# Side-chain replacements in a nanobody against ribonuclease P protein component 1

The nanobody covers a patch of ribonuclease P protein component 1 made up of several β-strands, a short helical segment and loops near both ends of the chain. Structures and outcomes here are all model predictions, and experiments might show different effects on binding.

Target sequence: MITPQNILRHELTGLDVRVEQAQNQYLNGISGLVVRETRHMVFVKTGTGVKKVAKKGVIFRFTLPSGKRVDVTGAVLDMAPEKRINMRIKR

Starting nanobody sequence: QVQLVESGGGLVQAGGSLRLSCAASGATVSDLSMTWFRQAPGKEREFVAAVHIFVDITTYLPSVKGRFTISRDNAKNTVYLQMSSLKPEDTAVYYCGGNHYPGIITVDLYDYWGQGTQVTVSS

Co-folded model of the target and the binder:
């Protein structure tokens, strides 16, 4: 079960997401369902189509199945999904 | 018992610089994701900068990137926020927070908070 505490090591596909702050201001407010994730990008299905959002320079708000909202700085997500999910986190 | 104590705030003219300090006791700063937040009157706490555990990266609010630098001094068990090119809109109480999660900047998920230090930037 995905939680705020384990979201870094979880697949992001299937989560609701909103771009809360981005260095590229035109990305602000993009929201929808994460349909794909790559090393550097998150693909968000919106009402108008799929948007490609760079992970770096973005603060994402994810809404978990529980209804909890978690703000995540995208720079820590900026790696291959399989590497991130398998990353060893000490202590 | 973990304590975070901020210092270094003050009044400064626009364009000026300040260095904020967050001294920790009861916990080791290298074991935590350490974050600066700020809160202006009538507003919610806003993420400013963090240094994240495990991934050893720093992140910044877009509006302060390039002007502010967060750093750790493990020997002094202290985190700093070097602020430069200050603007009146940077006026706020600055808080140091600590949590155990890389990348998570949700205010409600911080385990430790300092008391805050006031930064006032005059035009």
């Amino acid at each position: 079960m995905i939680t705020p505490q384990n979201i870094l090591r979880h697949e992001l596909t299937g989560l609701d997401v909103r771009v809360e702050q981005a260095q590229n201001q035109y990305l602000n407010g993009i929201s929808g369902l994460v349909v794909r994730e790559t090393r550097h990008m998150v693909f968000v299905k919106t009402g108008t189509g799929v948007k490609k959002v760079a992970k770096k320079g973005v603060i994402f708000r994810f809404t978990l199945p529980s209804g909890k909202r978690v703000d995540v700085t995208g720079a820590v997500l900026d790696m291959a999904p399989e590497k991130r999910i398998n990353m060893r986190i000490k202590r | 018992q973990v304590q975070l104590v901020e210092s270094g705030g003050g009044l400064v003219q626009a364009g000026g610089s300040l260095r904020l300090s967050c001294a920790a006791s009861g916990a080791t700063v290298s074991d935590l994701s350490m974050t600066w937040f700020r809160q202006a009157p009538g507003k919610e706490r806003e993420f400013v900068a963090a240094v994240h555990i495990f991934v050893d990266i720093t992140t910044y609010l877009p509006s302060v990137k390039g002007r502010f630098t967060i750093s750790r001094d493990n020997a002094k068990n202290t985190v700093y926020l070097q602020m430069s090119s200050l603007k009146p809109e940077d006026t706020a109480v600055y808080y140091c927070g600590g949590n155990h999660y890389p990348g998570i900047i949700t205010v409600d998920l911080y385990d430790y908070w300092g008391q805050g230090t006031q930064v006032t930037v005059s035009s």

Numbering is sequential along each chain, with no antibody scheme applied. Replacements are always in the nanobody, and each variant is compared with the parent, the best design up to that point.

## T59I

Framework-adjacent Thr59, in CDR2, rests against target Thr73. The calculation strongly disfavors T59I, and no reliable binding arrangement emerges. Isoleucine keeps the β-branch but is larger and has no hydroxyl, so the site may need a small or polar side chain.

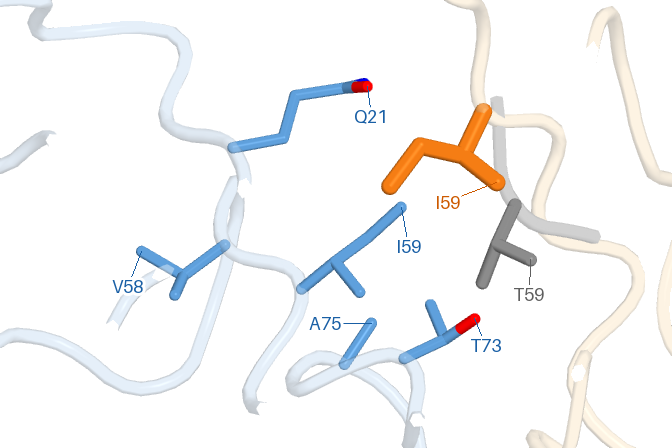
T59I near target Ile59, Thr73 and Ala75, with the old side chain gray, the new one orange and target residues blue. Dashes in these pictures mark polar contacts in a single prediction; the discussion ignores those that don't recur across predictions.

## I57W

Ile57 in CDR2 lies against the target's helical residues Ala75 and Val76. I57W is disfavored by the calculation. Tryptophan keeps Val76 and reaches target Met79 but leaves Ala75, suggesting that a broad ring fits this helix less well than a compact aliphatic group.

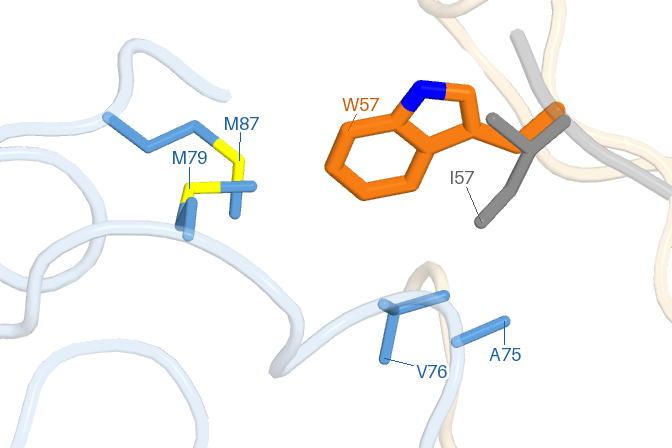
I57W beside target Ala75, Val76 and Met79.

## I105N

Ile105 in CDR3 contacts target Ile59 and Asp71, and forms a main-chain hydrogen bond with Asp71. I105N is heavily disfavored, and the model cannot place the nanobody with confidence. A polar amide is probably a poor substitute for hydrocarbon against target Ile59.

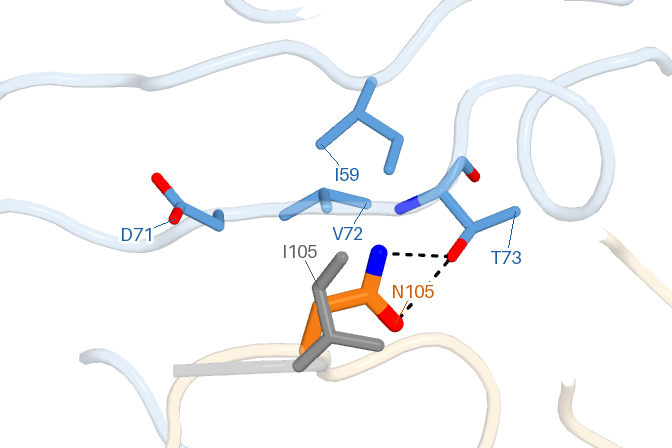
I105N near target Ile59, Asp71 and Thr73.

## Y101F and I104V

In CDR3, Tyr101 touches target Gln5 and Ile104 touches target Val70. The calculation favors Y101F with I104V, and this variant becomes the parent. Both contacts persist after the loss of a hydroxyl and a methylene group. The contacts do not explain the gain, and neither replacement can be credited alone.

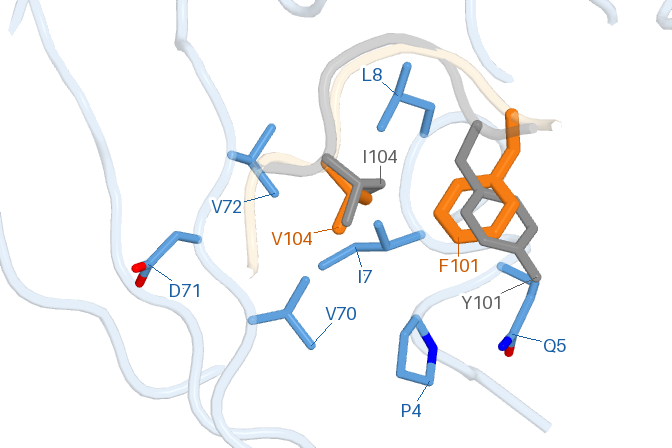
Y101F and I104V with target Pro4, Gln5 and Val70.

## H52Y and I53R

In the parent's CDR2, His52 meets target Val76, while Ile53 has no consistent partner. H52Y with I53R is disfavored. Tyr52 keeps Val76, both Tyr52 and Thr59 hydrogen-bond to target Thr73, and Arg53 bonds to the backbone of target Lys90. However, nanobody Gly103 loses its main-chain bond with Thr73, which may offset these additions.

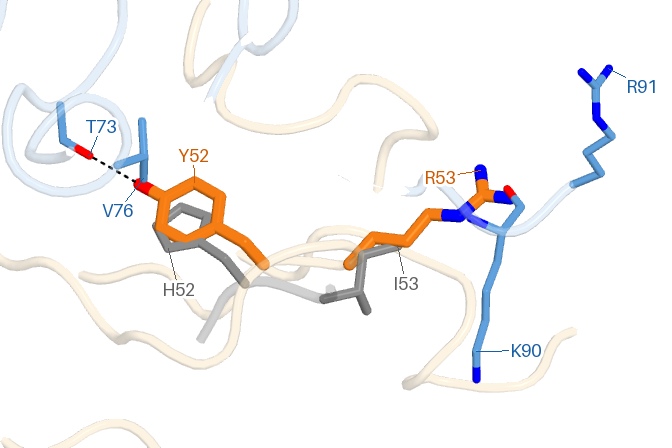
H52Y and I53R with target Thr73, Val76 and Lys90.

## F54S and T106S

Phe54 in CDR2 lies against target Ile89 and Lys90, and Thr106 in CDR3 hydrogen-bonds to the backbone of target Asp71. The calculation is essentially indifferent to F54S with T106S, so the parent stays. Ser54 keeps Ile89 and bonds to the Lys90 backbone, Ser106 preserves the Asp71 bond, and nanobody Asp108 gains a salt bridge with target Lys68. Polar contacts may compensate for the missing ring.

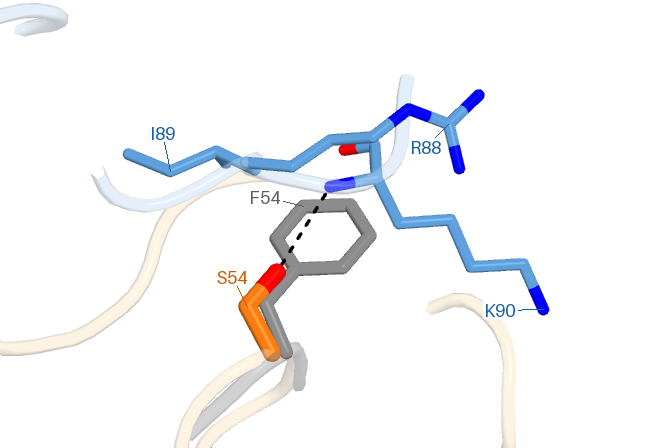
F54S beside target Arg88, Ile89 and Lys90.

## F101L and G103M

Phe101 contacts target Gln5, and Gly103 in CDR3 pairs with target Thr73 through the main chain. Together, F101L and G103M are disfavored. Leu101 still touches Gln5, while Met103 gives up the Thr73 bond and reaches target Ile7, Leu8, Val72, Val76 and Leu77. Methionine may be too long for this hydrophobic cluster, or the loss of the ring at 101 may be responsible.

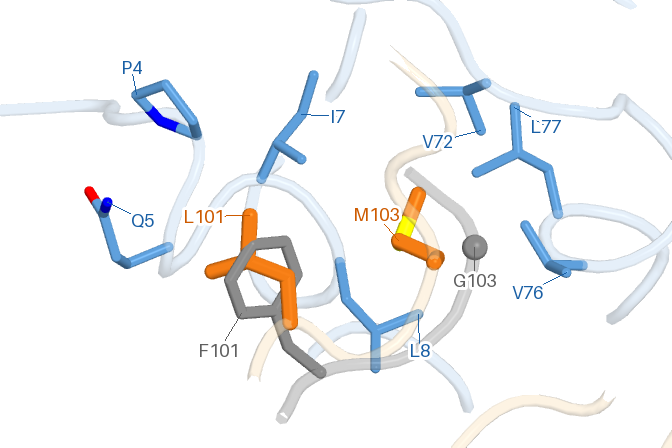
F101L and G103M with target Gln5, Leu8, Val72 and Val76.

## F101Y and I105V

F101Y restores tyrosine opposite target Gln5, and I105V shortens the side chain that meets target Ile59 and Asp71. The calculation disfavors this variant. Tyr101 keeps Gln5, and Val105 retains the Asp71 main-chain bond but touches target Thr73 in place of Ile59. Losing that hydrophobic contact is a plausible cost, although the restored hydroxyl may also matter.

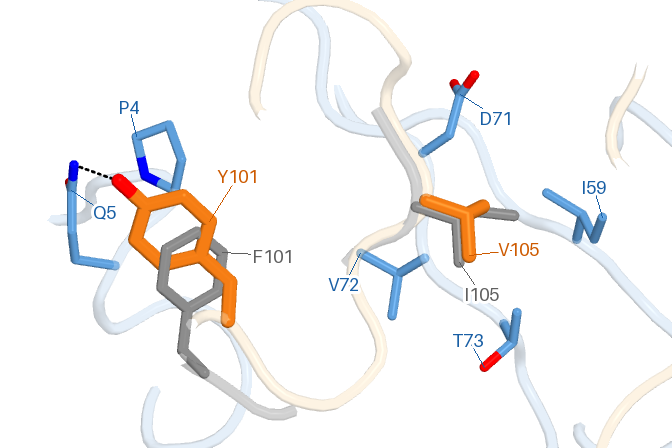
F101Y and I105V with target Gln5, Ile59, Asp71 and Thr73.

## I57P and F101N

Ile57 spans target Ala75 and Val76, and Phe101 adjoins target Gln5. I57P with F101N is disfavored relative to the parent. Pro57 reaches only Ala75, Asn101 stays at Gln5, and nanobody Pro102 separates from target Leu8. Reduced nonpolar packing in either loop could account for this, as could proline's constraint on the backbone.

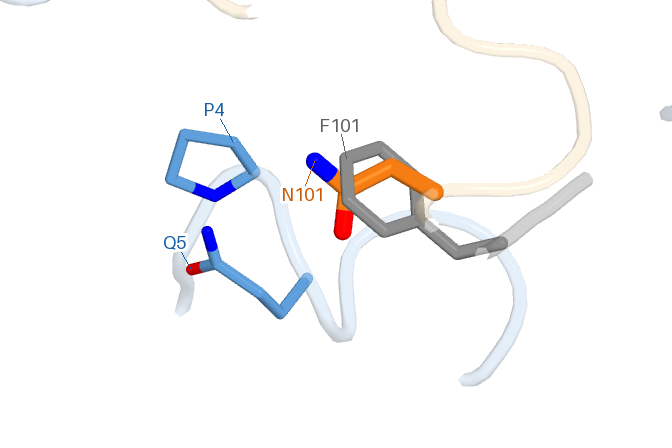
F101N beside target Pro4 and Gln5.

## T59I with Phe101 and Val104

T59I again replaces the threonine that touches target Thr73, now in the parent carrying Y101F and I104V. It is strongly disfavored here too, with no dependable model of the complex. The recurrence suggests a local requirement at 59 that those CDR3 replacements do not relieve.

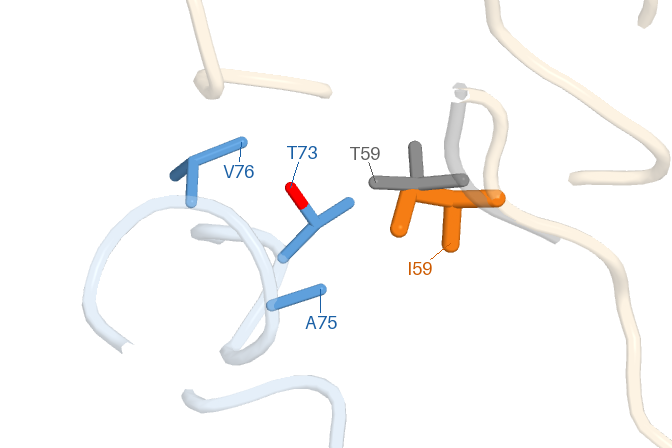
T59I near target Thr73, Ala75 and Val76.

## G103V

Gly103 holds target Thr73 through its backbone alone. G103V is favored by the calculation and is carried forward as the parent. The Thr73 bond disappears, but Val103 nestles against target Leu8, Val72 and Val76, probably filling nonpolar space that glycine leaves empty.

Nearby, nanobody His100 gains a backbone hydrogen bond to target Gln5, and Phe101 reaches target Pro4. Framework Pro62 also meets target Ile59. In exchange, nanobody Val55, Ile57 and Pro102 release target Met87, Ala75 and Leu8, respectively.

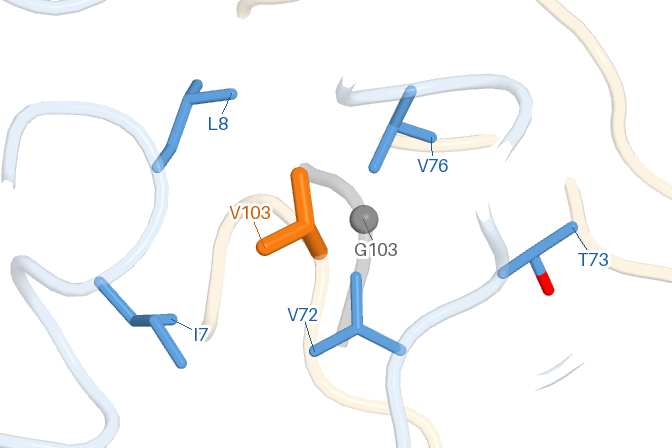
G103V among target Leu8, Val72, Thr73 and Val76.

## H52Y and F54S

His52 touches target Val76, and Phe54 touches target Ile89 and Lys90. H52Y with F54S is neither clearly favored nor disfavored, and is not retained. Tyr52 adds a hydrogen bond to target Thr73, Ser54 keeps only Ile89, and nanobody Val55 meets target Leu8. The gains and losses may roughly cancel.

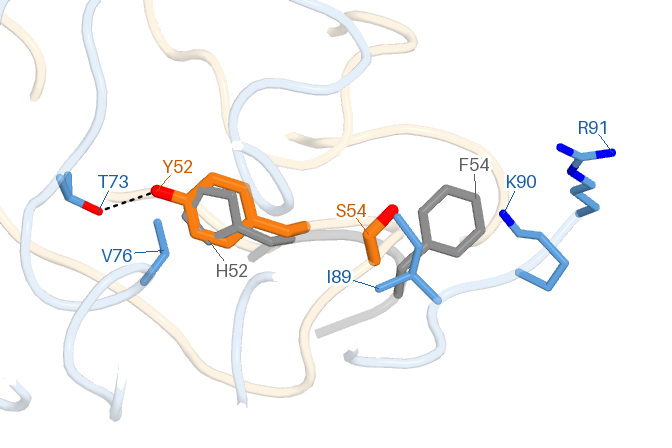
H52Y and F54S with target Thr73, Val76, Ile89 and Lys90.

## H52F and F54V

H52F and F54V alter the same residues, opposite target Val76 and the Ile89–Lys90 loop. This combination is disfavored. Phe52 keeps Val76, Val54 exchanges Lys90 for target Leu8, and nanobody Pro62 parts from target Ile59. The loss of polarity at 52 may contribute, but the two effects cannot be separated.

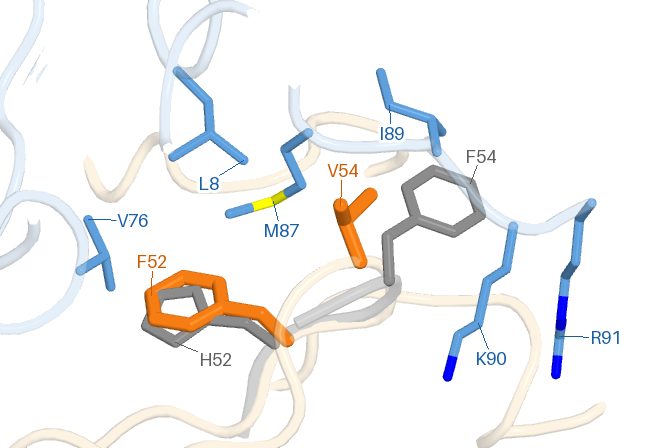
H52F and F54V with target Leu8, Val76, Ile89 and Lys90.

## F101L and T106D

Phe101 now covers target Pro4 and Gln5, while Thr106 bonds to the backbone of target Asp71. The calculation strongly disfavors F101L with T106D and yields no trustworthy docking arrangement. Because an earlier Leu101 variant still docks, aspartate is the likelier cause. It lacks a hydroxyl to donate a hydrogen bond and brings negative charge near Asp71.

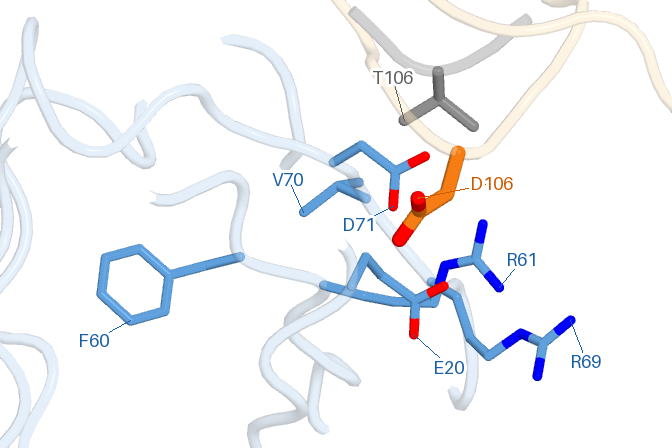
T106D near target Arg69, Val70 and Asp71, with the variant overlaid on the parent's pose.

## H52Y

H52Y alone enlarges the ring that touches target Val76. The replacement is disfavored. Tyr52 keeps that contact and nanobody Ile57 regains target Ala75, but the Thr73 hydrogen bond seen in the paired variants is absent. Tyrosine may add bulk here with little in return.

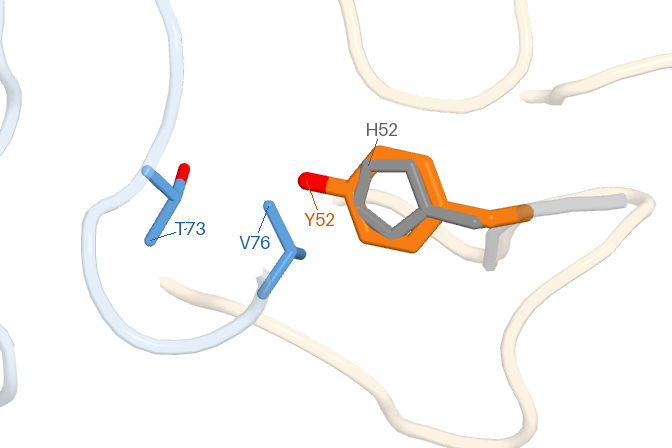
H52Y beside target Thr73 and Val76.

## I53R

I53R alone places a long, charged side chain at a position with no persistent target contact. The calculation disfavors it. Arg53 only grazes target Arg91, and its positive charge is probably ill suited to a basic tail that also includes Lys90.

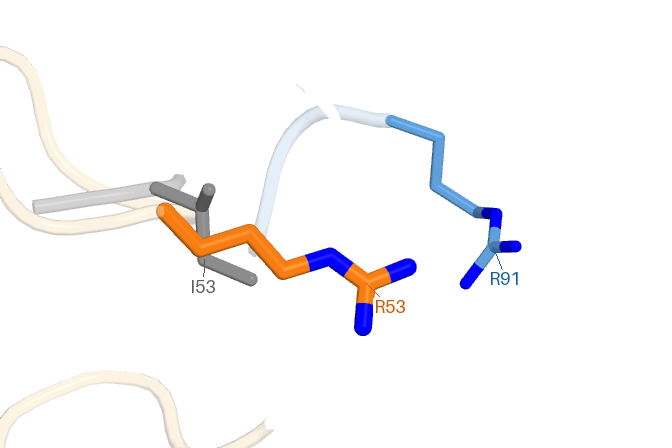
I53R near target Arg91.

## The resulting design and the target's preferences

The best design carries Y101F, G103V and I104V. The calculation strongly favors it over the starting nanobody, although confidence in the predicted interface is only moderate.

Final nanobody sequence: QVQLVESGGGLVQAGGSLRLSCAASGATVSDLSMTWFRQAPGKEREFVAAVHIFVDITTYLPSVKGRFTISRDNAKNTVYLQMSSLKPEDTAVYYCGGNHFPVVITVDLYDYWGQGTQVTVSS

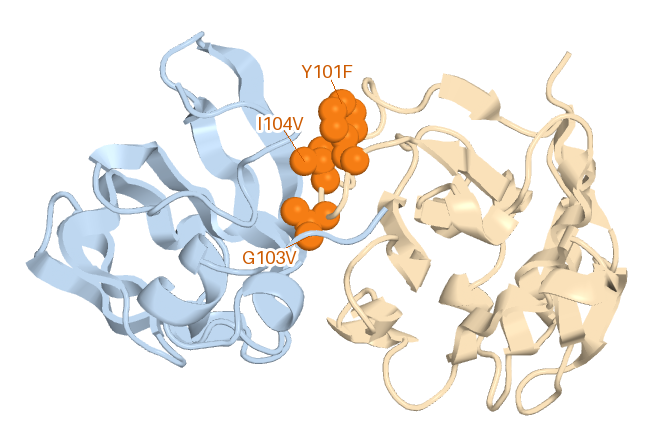
The final complex, with the target pale blue, the nanobody pale orange and side chains that differ from the start shown as orange spheres.

The predictions favor a largely nonpolar CDR3 fitted against the target's strand and N-terminal loop. Position 103 suits a compact hydrophobic residue, valine, against target Leu8, Val72 and Val76. Phe101 and Val104, favored as a pair, cover target Pro4, Gln5 and Val70. Position 105 does best with isoleucine, which reaches target Ile59 while its main chain pairs with Asp71. Position 106 appears to need a small hydroxyl side chain for the Asp71 backbone.

In CDR2, the predictions favor keeping Thr59 against target Thr73, and His52 and Ile57 against target Val76. Position 54 looks more permissive, accepting serine in both pairings tried. Framework Phe47, Leu61 and Pro62 extend the interface over target Ile59 and Gln21–Gln23, but remain untested.

The replacements to avoid are chiefly T59I, I105N and probably T106D, followed by I57W, I53R and H52Y on its own. Extra bulk or additional hydrogen bonds do not by themselves improve predicted binding at this surface.